A binder to the N-terminal domain of the SseB protein from Malonomonas rubra faces a mixed chemical problem. The site combines helices, strands and loops, and its hydrophobic side chains lie among charged and polar groups. A partner has to cover the former while compensating the latter for any water they lose.

The target sequence was: MATKLDEALALGAKDPKAQPLYYDLFLNSLFFIPVIEEKTAENDETKNDVNEDDGSLPLLVQANGNEYLMLFDTIKRLQDWADDSVKYAALPGHAVTEMSLPNLYWALNYGTEHQKMFEPKEIAWLKEIVRQTKDASEEQEKQEEPNQQDTE

The starting 70-residue minibinder was: GSPKPPIPVPAYKEPSDYLLEQVLDAARELVREGLEFDVDVDYSKMPKEKAEKFKKELREILEKAEEASQ

Computed backbone of the complex, before any changes:
Amino acid sequence: MATKLDEALALGAKDPKAQPLYYDLFLNSLFFIPVIEEKTAENDETKNDVNEDDGSLPLLVQANGNEYLMLFDTIKRLQDWADDSVKYAALPGHAVTEMSLPNLYWALNYGTEHQKMFEPKEIAWLKEIVRQTKDASEEQEKQEEPNQQDTE
Amino acid sequence: GSPKPPIPVPAYKEPSDYLLEQVLDAARELVREGLEFDVDVDYSKMPKEKAEKFKKELREILEKAEEASQ
């Protein structure tokens, strides 16, 4: 079944003037990203508890000499691509955009009729938009905050 | 100086309504399949009443799954 993001993508493909709506929706949508866990070598019994289980890394797919970050807008799409036991991180589109390493491709909803590949140039443009949005927000916060002289 | 991008990008102050819908849909799908739900929502910028209503709705979905799995 098509999602709102799928509908926006299809509309932007038909009418370039609708493409800004797609990117706005993308940046403000949630995405499920497959991850792999890399455990530290066992050196302590305290690691048998479920507390510091860090080191999750995005699962990157190599194809045609490129590296792809896999993004899915629903859990079902992620599970259909991988399997029911896949581990994931859930991030909004703007966070994915900020955190993506340079020169990655993205494969959105891969394996569905609504898939979209993002090229590094498109991703770099999105990163700039996110950066500009954050800078504008920080300037507003400075103007709205009371003057506090923070010396140690 | 580069020209400003033509696409307005909203401030990321609170989760969008669509994102919140996606979280609830994910919860229902994971519950139906008997999988763990592990999605964090940032409530710090949401209006208090909206955040409490959303948390209640999410909790009800997750609790219903635990009952059904027995």

All structures and binding effects here came from a computer model's assessment of the interface, and none was measured. Each candidate was made from, and compared with, the best design so far, called the reference. Mutations always refer to the binder.

Mutating Tyr12 to Met had a neutral predicted effect. The tyrosine, in a loop, rested against the target's His94 and Thr133, and methionine did the same. A long, flexible, nonpolar side chain could apparently stand in for the ring, but the starting design remained the reference.

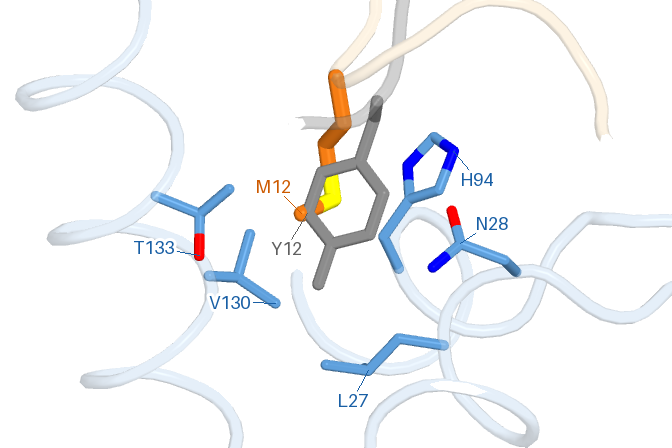
Tyr12 to Met (old side chain gray, new orange) beside target residues Leu27, Asn28, His94, Val130 and Thr133 (blue). Dashes in these pictures mark polar contacts in a single prediction; a bond that most other predictions lack is treated as absent in the text.

Glu33 to Lys was expected to enhance affinity greatly. In the binder's first helix, the glutamate had only grazed the target's Gln79. Lysine hydrogen-bonded to that residue and formed a salt bridge with the target's Asp84. Placing a positive charge near this carboxylate probably explained the gain, and the candidate became the reference.

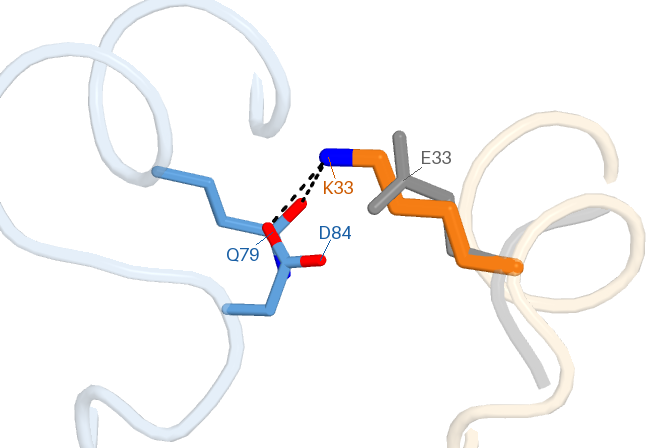
Glu33 to Lys, with the target's Gln79 and Asp84.

Changing Pro5 to Tyr left predicted affinity essentially unchanged. Neither residue made lasting contact with the target from this N-terminal loop, so the aromatic ring added no interface. The mutation was set aside.

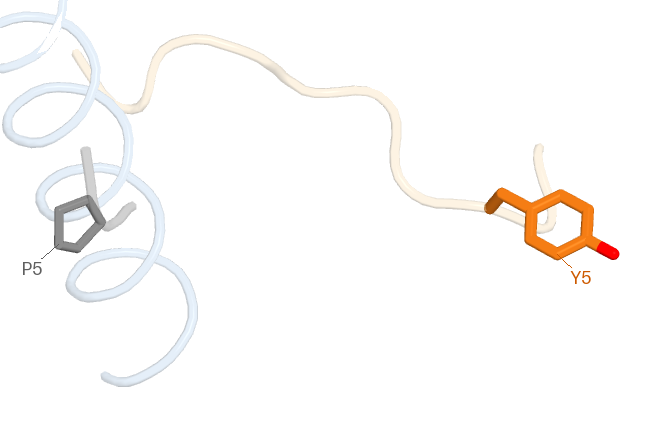
Pro5 to Tyr, with the old binder laid onto the new pose and no target residue near enough to draw.

When Tyr18 to Ala was combined with Lys33 to Glu, the predicted effect was strongly negative, and the model could no longer place the binder reliably. The pair removed both the salt bridge and a first-helix ring that lay against the target's Lys4, Leu25 and Ser29. Since the starting design had docked with Glu33, truncating Tyr18 probably contributed.

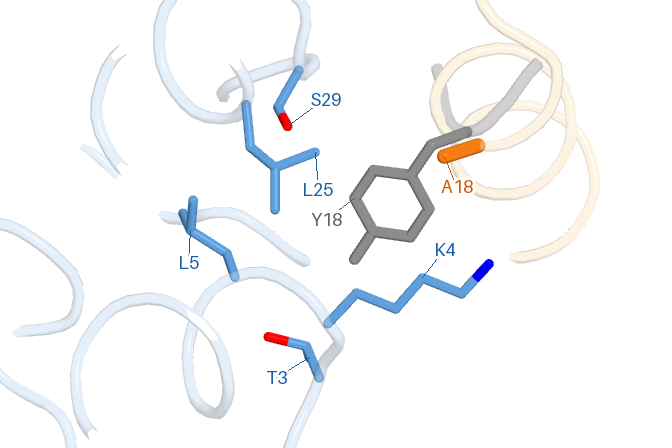
Tyr18 to Ala, laid onto the earlier pose, near the target's Lys4, Leu25 and Ser29.

Ala11 to Leu made little predicted difference. The loop alanine had no persistent partner, whereas leucine reached the target's Ser137, and the binder's Ala26 gained contact with target Ile75. A small polar serine presumably offered leucine little hydrophobic reward, and the reference stood.

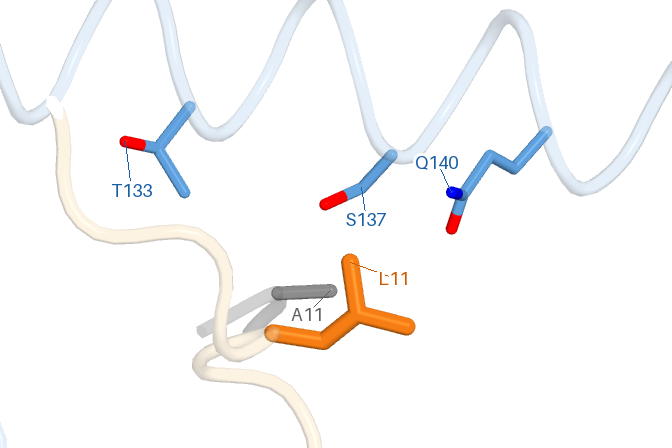
Ala11 to Leu, with the target's Thr133, Ser137 and Gln140.

Together, Val9 to Ile and Tyr18 to Leu were expected to reduce affinity sharply, leaving the binding mode uncertain. Val9, in the first strand, had only brushed the target's Thr133, while Tyr18 covered three target residues. Loss of the tyrosine was the likelier cause, although this candidate could not separate the two.

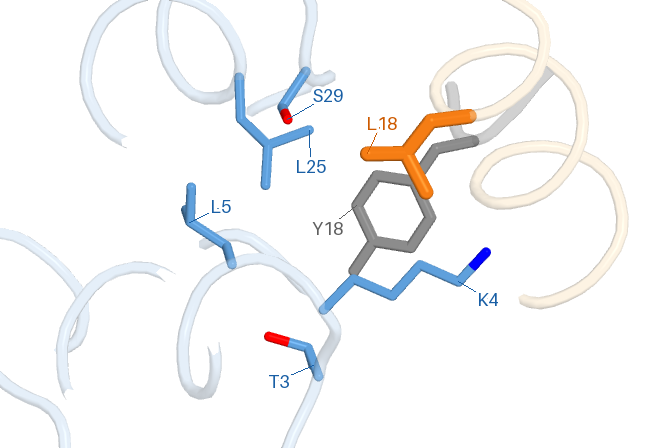
Tyr18 to Leu, near the target's Lys4, Leu25 and Ser29.

For Glu21 to Lys, the predicted effect was strongly negative, with no dependable docking. This first-helix glutamate made only marginal contact with the target's Lys4, too little to explain the result. Repulsion between the two lysines was a plausible cause, since charges act beyond touching distance.

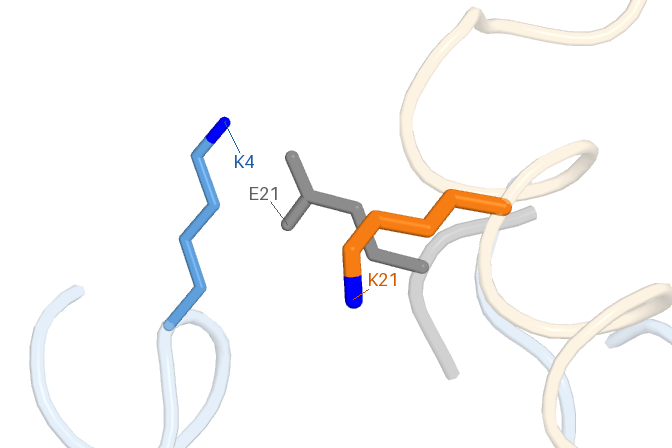
Glu21 to Lys, with the target's Lys4.

Tyr18 to Phe was expected to reduce affinity severely, and no convincing complex emerged. Only a hydroxyl had been removed from the ring lying on the target's Lys4, Leu25 and Ser29. That group had no identified hydrogen bond, so the contacts left the loss unexplained. Still, the result suggested that the position needed more than hydrophobic bulk.

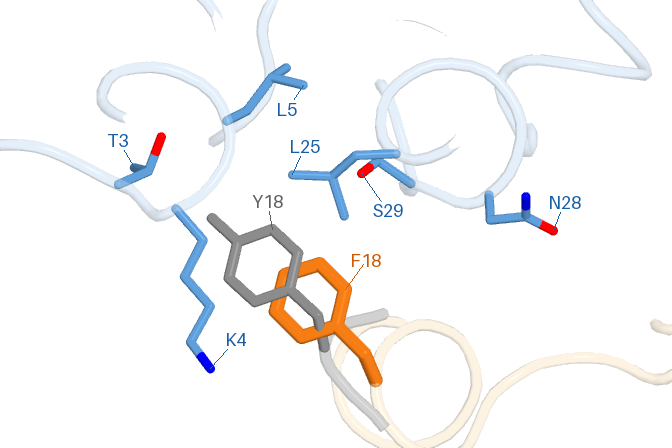
Tyr18 to Phe, near the target's Lys4, Leu25, Asn28 and Ser29.

Pairing Pro5 to Tyr with Pro6 to Ser had a positive predicted effect. Neither proline had held the target steadily. Now the binder shifted, with Tyr5 against the target's Tyr88 and Ser6, in the first strand, just reaching target Ala90. Binder Ile7 gained contacts with the target's Leu30 and Ala90, and binder Pro10 with its Pro92, while binder Val39 left Ala90. Because Tyr5 alone had been neutral, removing the rigid Pro6 may have let the segment settle against the target's strand. Both mutations entered the reference.

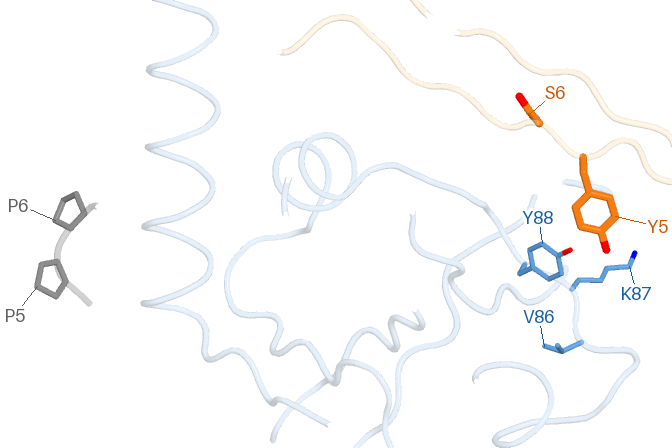
Pro5 to Tyr and Pro6 to Ser, with the old binder laid onto the new pose, beside the target's Val86, Lys87 and Tyr88.

Tyr12 to His was expected to reduce affinity. Histidine kept the tyrosine's contacts with the target's His94, Val130 and Thr133 but missed Leu27. The binder's Gln22 also lost a hydrogen bond to the backbone of target Asp73. Given the earlier tolerance of methionine, histidine was perhaps too short or too polar for this patch.

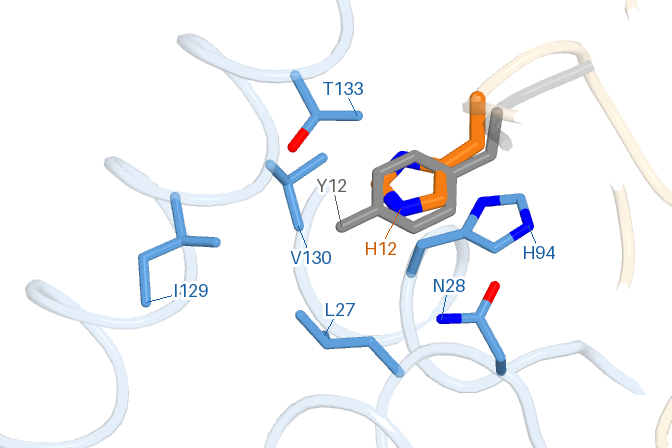
Tyr12 to His, with the target's Leu27, His94, Val130 and Thr133.

The predicted effect of Ala11 to Leu with Val23 to Glu was strongly negative, and the binder's placement became unreliable. Ala11 had lightly touched the target's His94 and Lys134, while Val23, in the first helix, lay on its Leu30. Leu11 had been harmless in an earlier reference, so suspicion fell on pressing a carboxylate against a leucine, though that mutation was not tested alone.

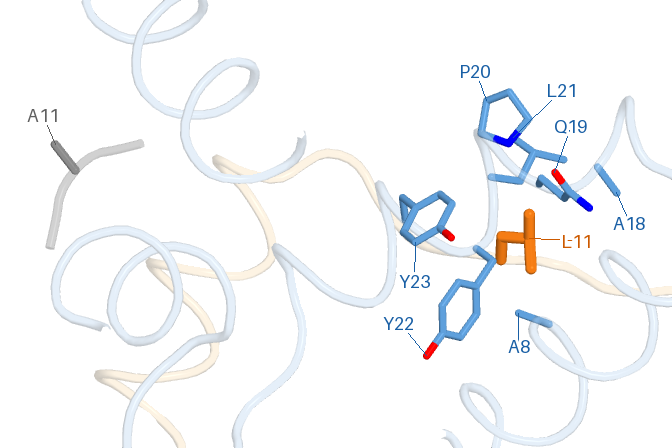
Ala11 to Leu, laid onto the earlier pose, with target residues including Gln19, Pro20, Leu21 and Tyr22.

Lys45 to Arg had no appreciable predicted effect. The loop lysine had skimmed the target's Ser137, whereas arginine hydrogen-bonded to it and formed a salt bridge with target Glu141. Such bonds may barely repay the cost of displacing water, and lysine was retained.

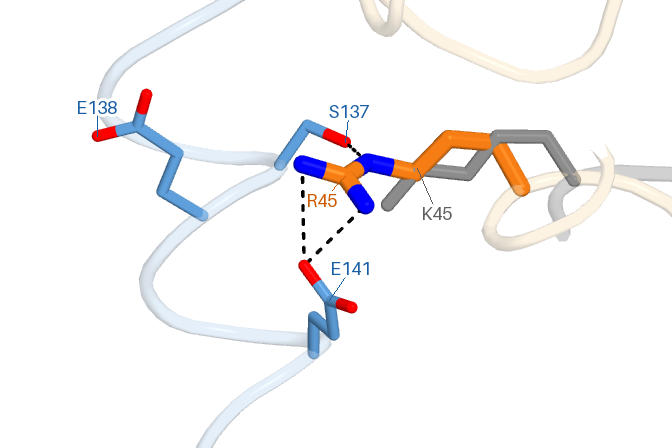
Lys45 to Arg, with the target's Ser137, Glu138 and Glu141.

With Tyr5 to Asn, the predicted effect was negative. Asparagine lost the contact with the target's Tyr88, and the binder shifted, giving up the contacts that its Ile7 and Pro10 had gained. Its Lys33 recovered the salt bridge to target Asp84, but this did not compensate. With Ser6 present, the ring at position 5 seemed to anchor the segment.

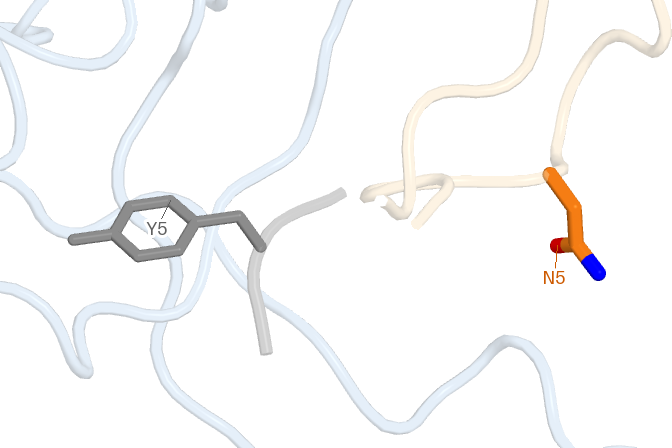
Tyr5 to Asn, with the old binder laid onto the new pose and no target residue near enough to draw.

Pro8 to Ser was expected to enhance affinity. The proline, in the first strand, had leaned on the target's Leu91, whereas serine formed a main-chain hydrogen bond with target Ala90. The binder's Ser6 paired likewise with target Tyr88, and its Tyr5 bonded to the backbone of target Val86. Proline lacks an amide hydrogen, so replacing it probably allowed better strand pairing. Despite some losses, including the bond from binder Ser16 to target Asn28, this became the reference.

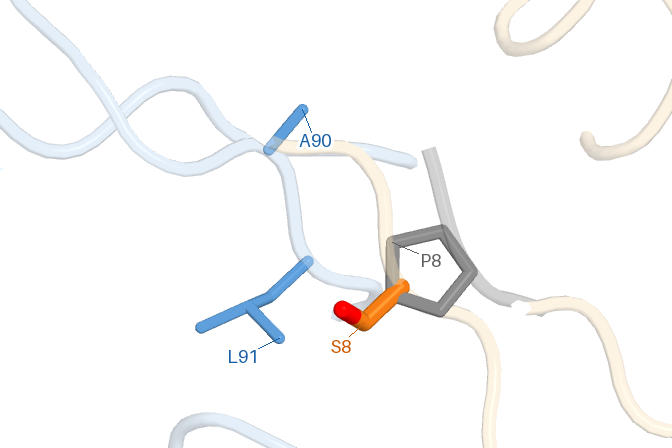
Pro8 to Ser, with the target's Ala90 and Leu91.

Leu19 to Gln had a strongly negative predicted effect, and the model found no trustworthy arrangement. From the first helix, leucine had nestled among the target's Asn28, Ser29, Leu30 and Pro92. A polar amide was probably costly to bury against the leucine and proline.

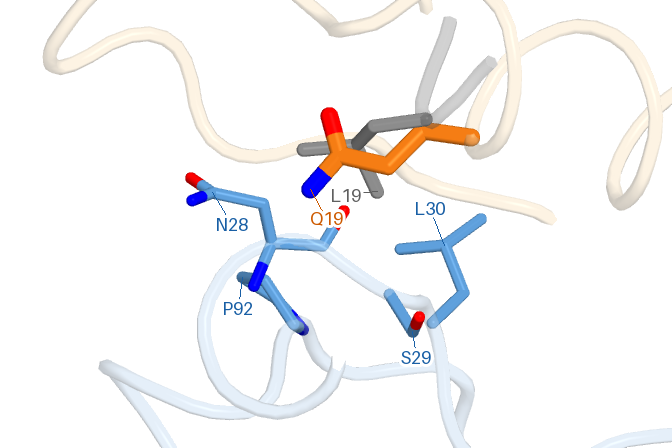
Leu19 to Gln, with the target's Asn28, Ser29, Leu30 and Pro92.

Combining Pro10 to Ala with Lys13 to Glu left expected affinity about level. In this loop, alanine gave up most of the proline's contact with the target's Pro92, His94 and Ala95. Glutamate replaced a salt bridge to target Asp24 with a like-charge approach, but hydrogen-bonded to target Asn28. That bond may have offset the losses, though the contacts did not fully explain the tolerance. Neither mutation was kept.

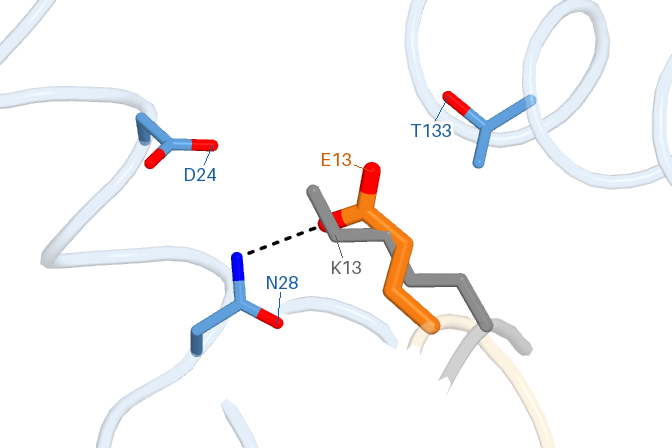
Lys13 to Glu, with the target's Asp24, Asn28 and Thr133.

For Gln22 to Leu, the predicted effect was negligible. Leucine preserved this helical position's packing against the target's Ser29 and Leu30 but could not hydrogen-bond to the Leu30 backbone. Hydrophobic contact may have balanced the lost bond, and glutamine stayed.

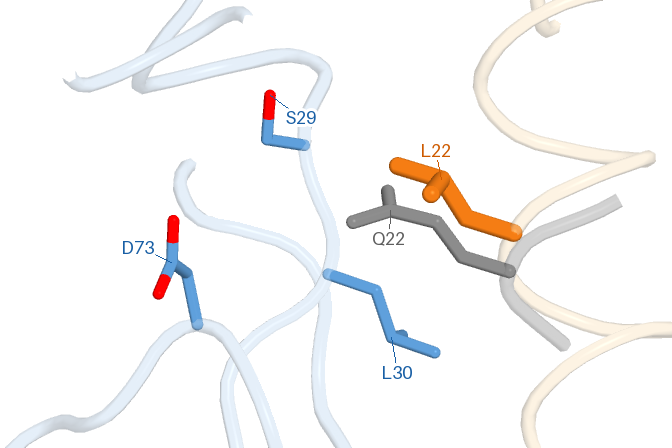
Gln22 to Leu, with the target's Ser29, Leu30 and Asp73.

Ser44 to Arg was expected to leave affinity much as it was. Both loop residues only grazed the target's Glu141, and the added charge formed no salt bridge. The reference was unchanged.

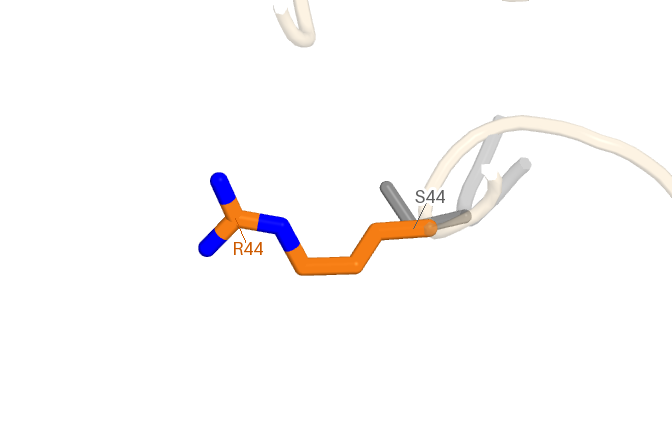
Ser44 to Arg, with no target residue near enough to draw.

The best design overall carried Pro5 to Tyr, Pro6 to Ser, Pro8 to Ser and Glu33 to Lys. Its interface was modelled with confidence, and its predicted affinity was far above that of the starting design.

Its sequence was: GSPKYSISVPAYKEPSDYLLEQVLDAARELVRKGLEFDVDVDYSKMPKEKAEKFKKELREILEKAEEASQ

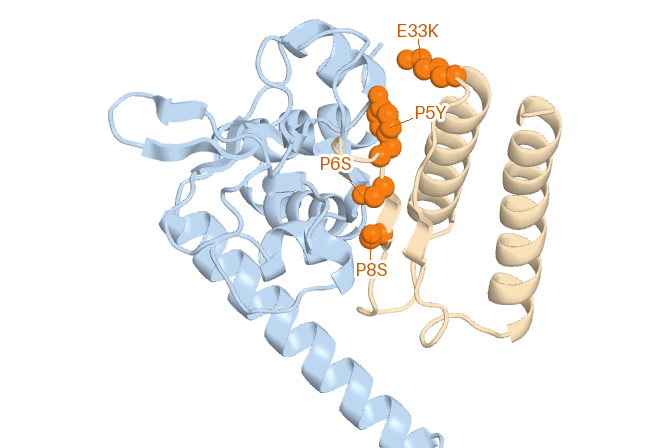
The final complex, with the target pale blue, the binder pale orange and the mutated side chains as orange spheres.

The predictions favored a binder strand paired with the target's Tyr88 and Ala90, with no proline at binder positions 6 and 8 and a tyrosine at position 5 against target Lys87 and Tyr88. In the first helix, they favored nonpolar Leu19, and probably Val23, over the target's Leu30, and tyrosine specifically at position 18, against target Lys4 and Leu25. Binder position 12 suited a large, mostly nonpolar side chain beside target His94 and Thr133.

Among the binder's charges, glutamate was preferred to lysine at position 21. Lys33 brought a large predicted gain, although its salt bridge was absent from the final pose, and arginine at 44 or 45 added nothing. The changes to avoid were polar groups on the hydrophobic patch around the target's Leu30, a positive charge near its Lys4, and even the loss of the hydroxyl from the binder's Tyr18.